Target, DUF3253 domain-containing protein from Hyphomicrobiales: MRFDGRCRPKCSMKAAMSTDSRRDAAAPTTLPDDLSTEAALLRLTAACGPGKSISPMDAAQALMTEAEWQRALPVVRRVAVRMAQEGRLLIYRKGKPIDPAELRGVYRIGAPRDE
Binder, a 76-residue minibinder, as it stands at the start: PFSKLERRILRKFRRLIRENYEILPESALNGYEAMLEGDIDDEEIDDIIRELEGFRENEVVRELIEDLREYKRERA

Backbone model:
Amino acid sequence: MRFDGRCRPKCSMKAAMSTDSRRDAAAPTTLPDDLSTEAALLRLTAACGPGKSISPMDAAQALMTEAEWQRALPVVRRVAVRMAQEGRLLIYRKGKPIDPAELRGVYRIGAPRDE
Amino acid sequence: PFSKLERRILRKFRRLIRENYEILPESALNGYEAMLEGDIDDEEIDDIIRELEGFRENEVVRELIEDLREYKRERA
């Protein structure tokens, strides 16, 4: 049995305590705002550690309930690109940092070099 | 030119994008773009599969996940 050093994709992302599901039935979908998204990205990349990366899915799941987390993916992308342009994150493709202005395809997000 | 399996994967991505699943389009678009460019790697395939797992109620998504796993195996 082998332990992965990343234990958070599983049960810790349930965020069961953020849970007033009653508000969802009739209201418009509430997407994360940019400040909340920024805070989640900083927290998750810092927890991941230098030289490692998270997926946009990790951030989206931290921001929204299990049923709707994919809806946060566009906001995560937009905020991650902005933060990378500001030097506060790195965006990776294929294990290498890229110019965030040229982001396309599947990407990951990491802490800046030299923290 | 694309292989038979690659064309099958691309058709399923296009179908998901065309059917306008509100929640899914960005994930499908990212995977489709990476496949079209011919530079997708195994980590990217794994991330796409992780994103798609949330939509396994959709038959095309289930089939696409299996095709992506097959594609990863053929490249090993």
């Amino acid at each position: 049995m082998r332990f992965d050093g990343r234990c958070r994709p599983k049960c810790s992302m349930k965020a069961a305590m953020s849970t007033d599901s009653r508000r969802d039935a009739a209201a418009p979908t509430t997407l994360p705002d940019d400040l909340s998204t920024e805070a989640a990205l900083l927290r998750l990349t810092a927890a991941c550690g230098p030289g490692k990366s998270i997926s946009p899915m990790d951030a989206a799941q931290a921001l929204m309930t299990e049923a709707e987390w994919q809806r946060a993916l566009p906001v995560v992308r937009r905020v991650a690109v902005r933060m990378a342009q500001e030097g506060r994150l790195l965006i990776y493709r294929k294990g290498k940092p890229i110019d965030p202005a040229e982001l396309r395809g599947v990407y990951r997000i990491g802490a800046p070099r030299d923290e | 030119p694309f292989s038979k399996l690659e064309r099958r994967i691309l058709r399923k991505f296009r179908r998901l994008i065309r059917e306008n699943y509100e929640i899914l389009p960005e994930s499908a678009l990212n995977g489709y773009e990476a496949m079209l460019e011919g530079d997708i790697d195994d980590e990217e395939i794994d991330d796409i599969i992780r994103e798609l797992e949330g939509f396994r109620e959709n038959e095309v998504v289930r089939e696409l996940i299996e095709d992506l796993r097959e594609y990863k195996r053929e490249r090993a």
The structures described here, and every verdict on whether a change strengthens or weakens binding, come from computer prediction and not from any laboratory measurement.

What happens when an acidic residue on the binder's helix 3 is replaced by a long, uncharged one, p.Glu51Met? The substitution is expected to help, plainly, and this variant becomes the baseline. In the starting design, Glu51 rests against the target's Met57, a greasy helix residue that offers a carboxylate nothing to pair with. Met51 keeps that contact and adds the target's Leu73. A likely reason is that a hydrophobic side chain suits hydrophobic neighbors better than a charged one does. The gain comes despite losses elsewhere: the binder's Glu43 lets go of the target's Arg108, and the binder's Arg50 loses its salt bridge with the target's Asp58.

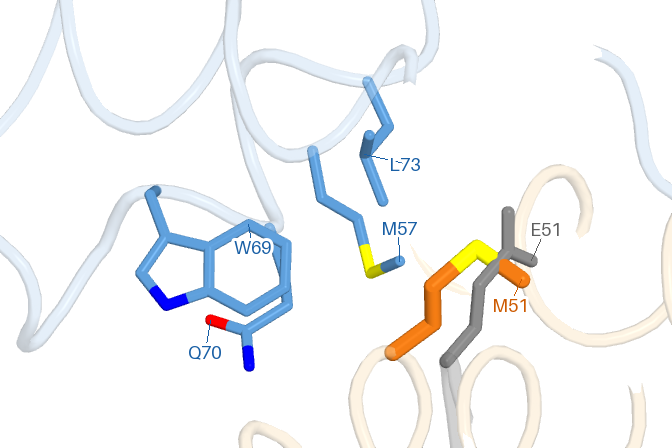
Close-up of p.Glu51Met, with the old side chain in gray, the new one in orange and the target's Met57, Trp69, Gln70 and Leu73 in blue. Here and below, any dashes link polar atoms that lie close in one sampled model; some don't hold up in repeat predictions, and the text doesn't count them.

On helix 2, how does adding a single hydroxyl group change things, as in p.Ala34Ser? It is expected to help, again plainly, and the serine is carried forward. Ala34 sits near the target's Gly105 and Val106 but makes little of them. Ser34 hydrogen-bonds through its side chain to the target's Arg93 and to the backbone of Val106. The small polar group probably satisfies polar atoms that alanine leaves unanswered. Around it, Glu43 regains its salt bridge with Arg108, while the binder's Glu37 loses one with the target's Arg104.

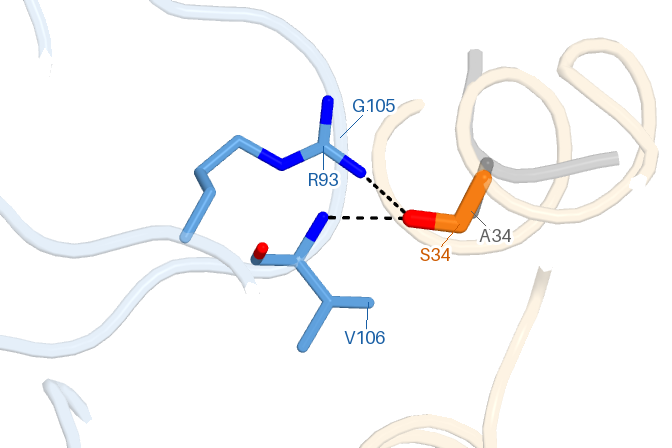
Close-up of p.Ala34Ser beside the target's Arg93, Gly105 and Val106.

Would a side chain of similar length but with a polar end do as well at position 51, as in p.Met51Gln? This variant is expected to hurt, and the baseline keeps its methionine. The contacts alone would not predict that: Gln51 touches both Met57 and Leu73 of the target, whereas Met51 in the current baseline touches only Met57. The inference is that burying an amide against greasy residues costs more than the extra contact returns. Ser34 also loses its hydrogen bond to Arg93 in this model.

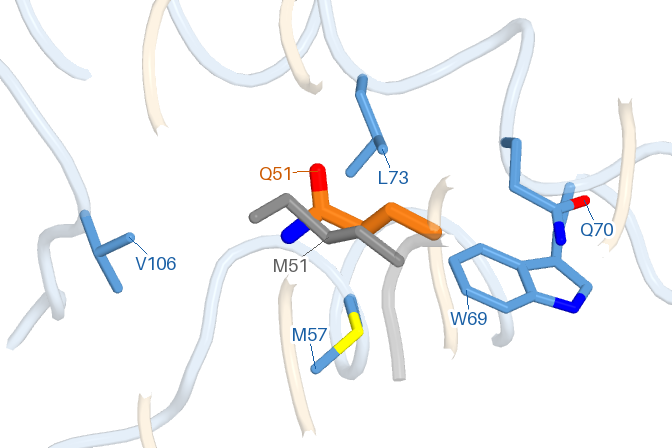
Close-up of p.Met51Gln, with the target's Met57, Trp69, Gln70, Leu73 and Val106.

Can shortening an acid by one carbon matter when its charge stays the same, as in p.Glu37Asp on helix 2? Yes: the substitution is expected to help, and Asp37 joins the baseline. Glu37 forms a salt bridge with the target's Arg93 only. Asp37 reaches both Arg93 and Arg104 and also lies against Arg104. The shorter acid seems to fit better between two positive charges. Ser34 gives up its bond to Arg93 here but still holds the backbone of Val106, so the trade appears favorable.

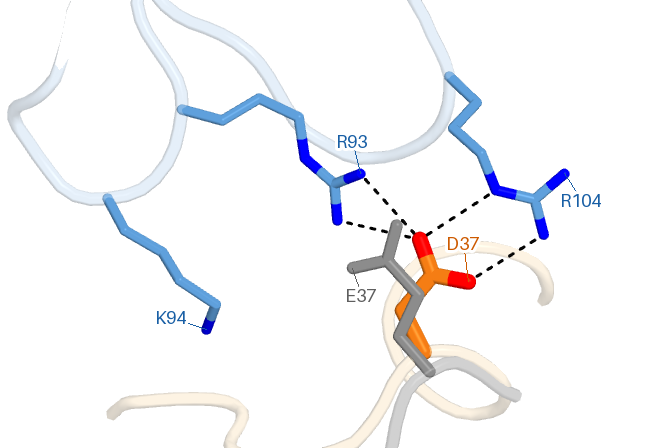
Close-up of p.Glu37Asp near the target's Arg93, Lys94 and Arg104.

What if one acid is trimmed away on helix 2 while a base is turned into an acid on helix 3, p.Glu26Ala + p.Arg50Glu? Together they are expected to hurt, so neither is kept. Glu26 lies on the target's Pro74 and pairs with Arg77; Ala26 keeps the proline but cannot pair with the arginine. Arg50 bonds to the target's Ser55 and Gln61, covers Met57 and forms a salt bridge with Asp58. Glu50 touches Met57 and Trp69 and makes a backbone hydrogen bond to Gln70, but it has the wrong charge for Asp58. Lost charge pairing is a reasonable suspect at both sites, though this variant cannot say which substitution does the damage.

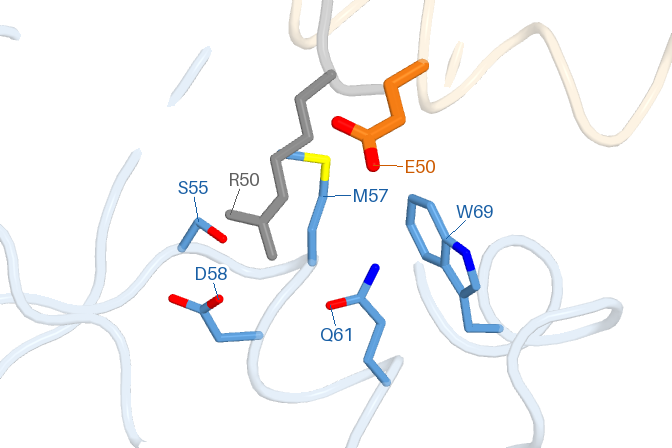
Close-up of p.Arg50Glu, with the target's Ser55, Met57, Asp58, Gln61 and Trp69.

Could an aromatic ring with a hydroxyl stand in for that same arginine, p.Arg50Tyr? It is expected to hurt badly, and Arg50 stays in the baseline. Tyr50 still covers the target's Met57 and still hydrogen-bonds to Gln61, but the links to Ser55 and Asp58 are gone. Tyrosine carries no positive charge to offer an aspartate, which may be part of the cost. At a distance, Glu43 also loses its salt bridge with Arg108.

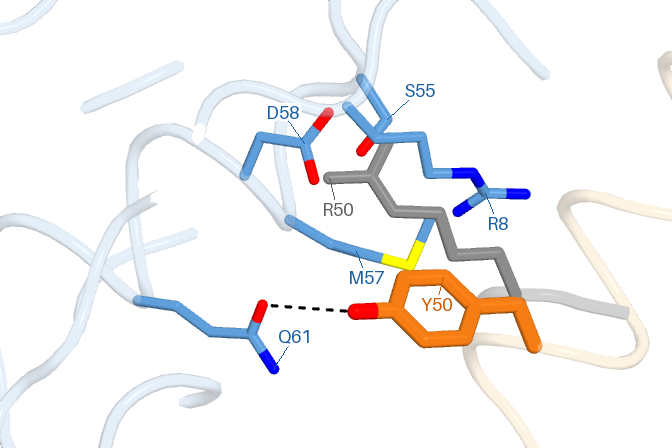
Close-up of p.Arg50Tyr, with the target's Arg8, Ser55, Met57, Asp58 and Gln61.

Further along the binder's surface, what does an aromatic residue do in place of an acid at p.Glu44Tyr, also on helix 3? This variant is expected to hurt badly, and it goes no further. Glu44 pairs with the target's Lys94 and lies against both Lys94 and Val106. For Tyr44 the model is too uncertain to say where the ring settles, so its new contacts can't be described. What is certain is that the negative charge beside a lysine has gone, and that is the simplest candidate for the loss.

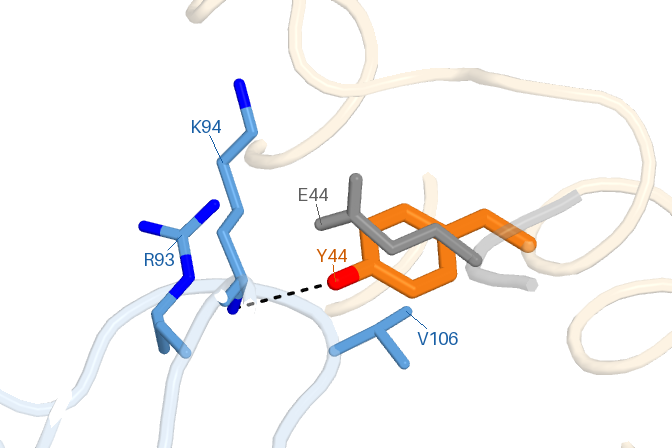
Close-up of p.Glu44Tyr near the target's Arg93, Lys94 and Val106.

Does a purely hydrophobic ring fare differently at position 50, p.Arg50Phe? The substitution is expected to hurt, plainly though less than the tyrosine, and the baseline is unchanged. Phe50 gathers plenty of contact, touching the target's Met57, Gln61 and Trp69. It gives up the hydrogen bonds to Ser55 and Gln61 and the salt bridge with Asp58. More surface contact apparently does not make up for the missing charge and polar bonds. Why phenylalanine is predicted to be milder than tyrosine is not clear from the contacts.

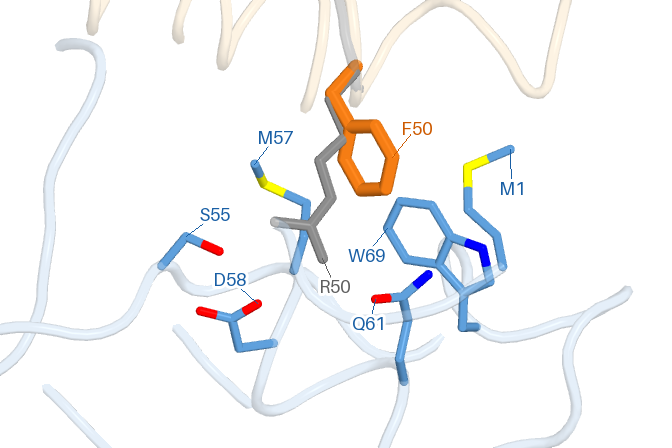
Close-up of p.Arg50Phe, with the target's Met1, Ser55, Met57, Asp58, Gln61 and Trp69.

What follows from neutralizing an acid on helix 2 while adding one in the nearby loop, p.Glu26Gln + p.Gly38Glu? The pair is expected to hurt badly, and the baseline stands. Gln26 lies on the target's Leu73 and Pro74 but no longer has the charge to pair with Arg77. Glu38 finds no lasting partner on the target, even though Gly38 sits close to Lys94. Elsewhere, the binder's Asn30 comes away from Gly105 and Ser34 from Val106. Losing the Arg77 salt bridge may contribute, but the two substitutions cannot be separated.

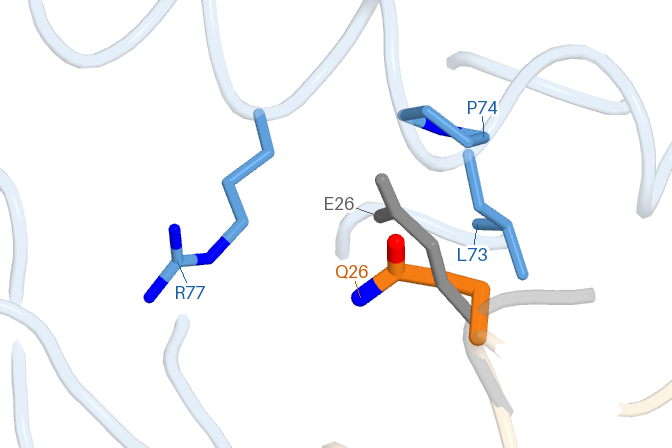
Close-up of p.Glu26Gln, with the old binder laid onto the new pose and the target's Leu73, Pro74 and Arg77 drawn.

If shortening an acid works at position 37, what does lengthening one do on helix 3, p.Asp47Glu? It is expected to hurt, and Asp47 is retained. Asp47 forms a salt bridge with the target's Arg108 and touches Met57 and Val106; Glu47 keeps only Met57. The charge is identical, so size is the likely issue: the longer side chain seems not to fit the place where the aspartate pairs. Neighboring Glu43 loses Arg108 too, and new salt bridges from Glu33 to Arg104 and from Asp39 to Arg93 do not rescue the variant.

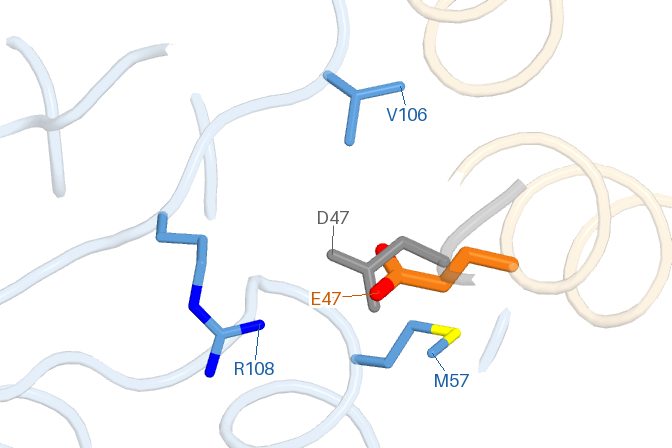
Close-up of p.Asp47Glu, with the target's Met57, Val106 and Arg108.

And what if the charge facing Arg108 is reversed outright, p.Glu43Arg? This is expected to hurt, so Glu43 remains. In the baseline, Glu43 lies along the target's Arg108 and forms a salt bridge with it. Arg43 places a second positive charge near that arginine. Repulsion where there had been attraction is the natural inference.

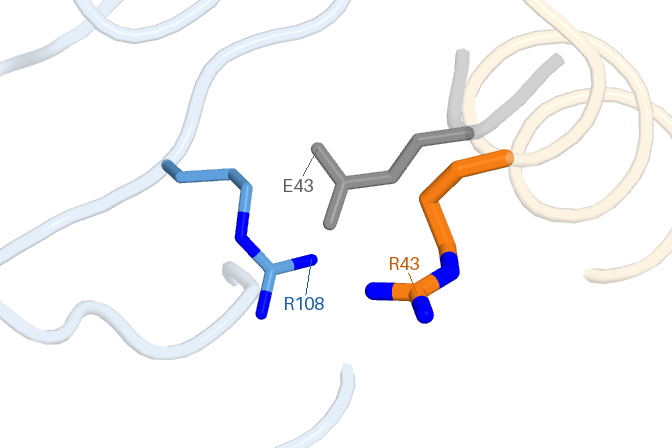
Close-up of p.Glu43Arg facing the target's Arg108.

How does the interface respond to a base in the loop before helix 2 together with a longer hydrophobic residue on that helix, p.Ile23Lys + p.Asn30Met? The combination is expected to help, and both substitutions enter the baseline. Ile23 has no lasting contact with the target, whereas Lys23 forms a salt bridge with Glu68 and lies against Arg71. Asn30 touches only Gly105; Met30 reaches Gly105, Val106 and Tyr107. Ser27 of the binder also gains a hydrogen bond to the target's Gln70. A new charge pair and a wider hydrophobic contact could each contribute, but the credit belongs to the pair until something separates them.

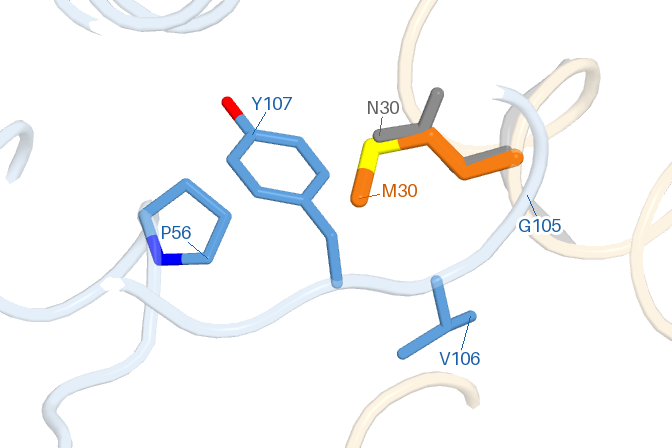
Close-up of p.Asn30Met, with the old binder laid onto the new pose and the target's Pro56, Gly105, Val106 and Tyr107 drawn.

Can a hydrophobic side chain replace the acid in the loop between helices 2 and 3, p.Asp39Ile? It is expected to hurt, and the aspartate stays. The backbone hydrogen bond from residue 39 to the target's Lys94 survives, and Ile39 even lies against that lysine. What disappears is a negative charge in a neighborhood rich in positive ones, which probably outweighs the added contact.

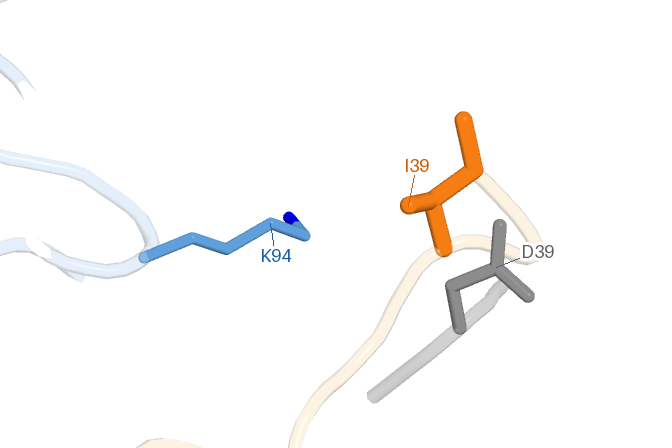
Close-up of p.Asp39Ile beside the target's Lys94.

Is one hydrophobic residue as good as another at position 30, p.Met30Leu? The variant is expected to hurt badly, and Met30 keeps its place. Leu30 still touches the target's Gly105 and Tyr107 but loses Val106. Ser27 drops its hydrogen bond to Gln70, and Glu43 no longer lies against Arg108. The shape of leucine may disturb the fit, yet these modest changes do not really explain so large a predicted drop.

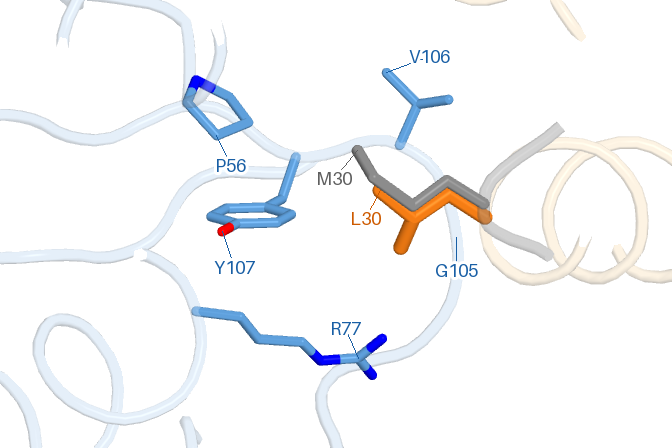
Close-up of p.Met30Leu, with the target's Pro56, Arg77, Gly105, Val106 and Tyr107.

Would a slimmer base be tolerated opposite Arg108, p.Glu43Lys? It is expected to hurt badly, and the glutamate is kept once more. Lys43 settles on no part of the target, so both the salt bridge with Arg108 and the contact along it vanish. As with arginine at this position, a positive side chain has no attraction to offer a positive partner.

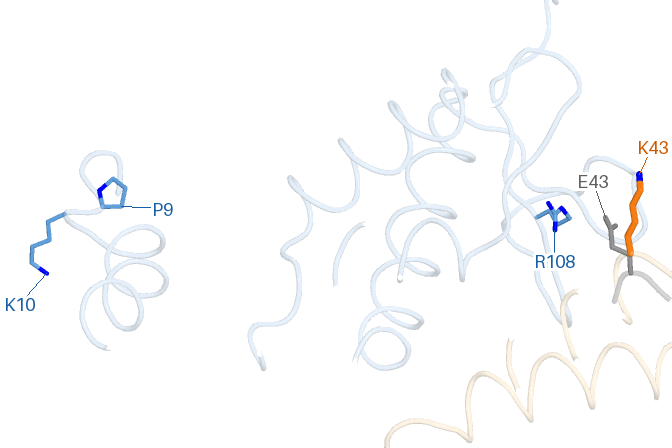
Close-up of p.Glu43Lys, with the target's Pro9, Lys10 and Arg108.

How much rests on the length of the acid in the middle of helix 2, p.Glu33Ser? The substitution is expected to hurt, and Glu33 stays in the baseline. Glu33 lies against the target's Arg104, and its side chain hydrogen-bonds to the backbone of Gly105. Ser33 comes only marginally near either residue. A short, neutral side chain probably cannot span the gap or attract the arginine.

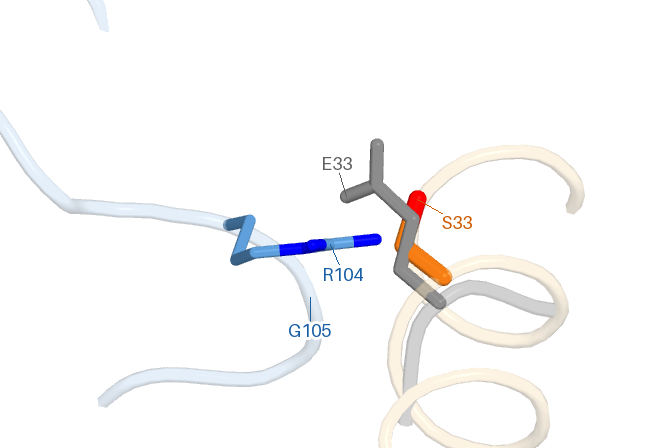
Close-up of p.Glu33Ser near the target's Arg104 and Gly105.

Returning to position 51, does a compact hydrophobic residue serve as well as the long one, p.Met51Val? It is expected to hurt badly, so the methionine stays. Val51 touches the target's Met57 and Trp69, but the backbone hydrogen bond from residue 51 to Gln70 is lost. So are Ser27's bond to Gln70 and Glu44's salt bridge with Arg93. Valine is hydrophobic but smaller, and it may fill this part of the interface less well.

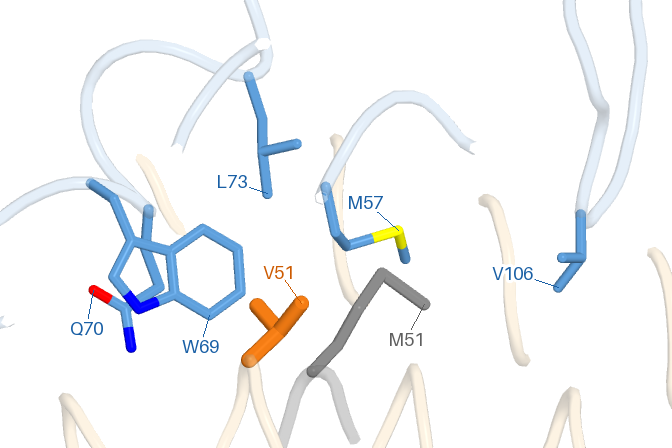
Close-up of p.Met51Val, with the target's Met57, Trp69, Gln70, Leu73 and Val106.

What remains if the side chain at position 30 is cut back almost to nothing, p.Met30Ala? This variant is expected neither to help nor to hurt, and the baseline keeps Met30. Ala30 touches only the target's Gly105, giving up Val106 and Tyr107. Elsewhere, Gly38 gains a backbone hydrogen bond to Lys94 and Arg50 regains Ser55, while Ser27 loses Gln70 and Glu44 loses its salt bridge with Arg93. Methionine's wider reach therefore seems to be worth little by itself, and lost contact with Val106 is a poor explanation for leucine's trouble.

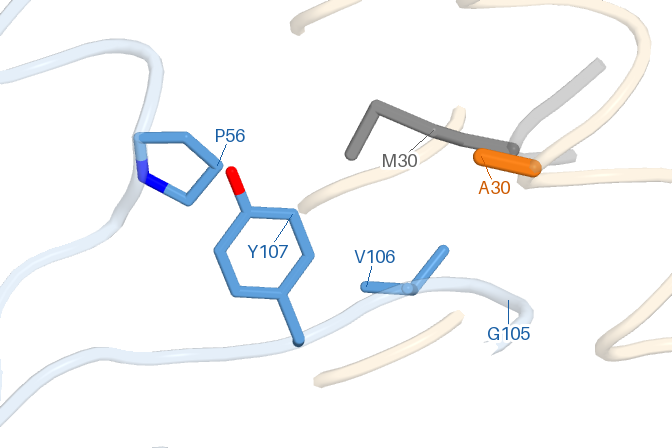
Close-up of p.Met30Ala, with the target's Pro56, Gly105, Val106 and Tyr107.

Near the start of helix 2, what does trading a small polar residue for a branched hydrophobic one do, p.Ser27Ile? It is expected to help, plainly, and Ile27 joins the baseline. Ser27 hydrogen-bonds to the target's Gln70; Ile27 gives that up and lies against Leu73 instead. A hydrophobic match with leucine is the likely benefit. The surroundings shift as well: Lys23 now touches Gln70 and Asp39 pairs with Lys94, while Asp37 loses its salt bridge with Arg93.

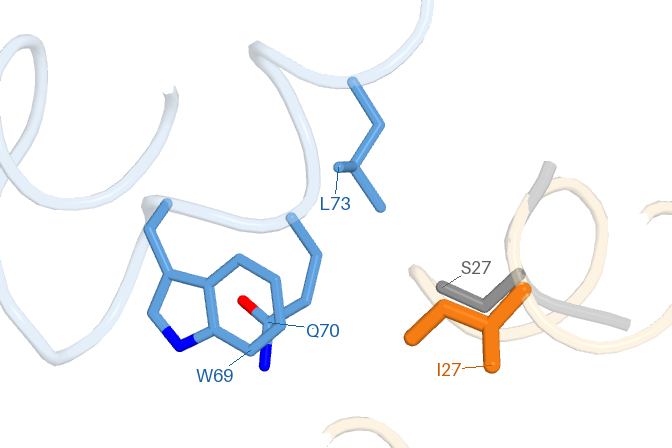
Close-up of p.Ser27Ile, with the target's Trp69, Gln70 and Leu73.

This last baseline is the best design overall, with a large predicted improvement over the start. It carries p.Ile23Lys + p.Ser27Ile + p.Asn30Met + p.Ala34Ser + p.Glu37Asp + p.Glu51Met: PFSKLERRILRKFRRLIRENYEKLPEIALMGYESMLDGDIDDEEIDDIIRMLEGFRENEVVRELIEDLREYKRERA

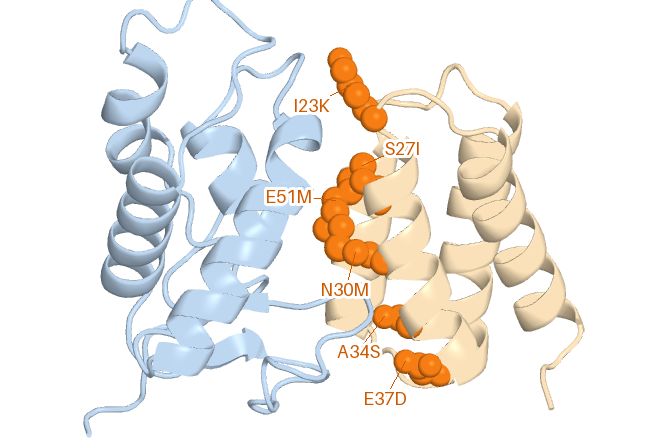
The whole final complex, with the target in pale blue, the binder in pale orange and the side chains that differ from the start shown as orange spheres.

What this target wants from a binder, as far as the predictions show, is negative charge over its basic patch and hydrophobic side chains beside it. The patch comprises the target's Arg93, Lys94, Arg104 and Arg108. Against it, the predictions favor Glu33, Asp37, Asp39, Glu43, Glu44 and Asp47 on the binder. Length matters as well as charge: aspartate is favored over glutamate at 37 and 47, while serine is too little at 33. Position 34 suits a small side chain that can hydrogen-bond, and serine is favored over alanine.

Around the target's Met57, Trp69 and Leu73, the predictions favor Met51 over glutamate, glutamine or valine, and Ile27 over serine. Arg50 is favored over tyrosine and phenylalanine, although its salt bridge with Asp58 is absent from the final model, so its role there is less certain. Position 30 accepts methionine or alanine about equally but not leucine, for reasons that remain unclear. Lys23 has a sensible partner in Glu68, but its benefit was never separated from that of Met30. Keeping Glu26 and Gly38 is prudent, though the evidence for each comes only from paired substitutions.

The things to avoid are positive charge facing Arg108, neutral replacements for acids over the basic patch, and polar side chains pressed against Met57. Nor should extra contact be taken for improvement: several variants touch more of the target at the changed position and are still expected to bind less well.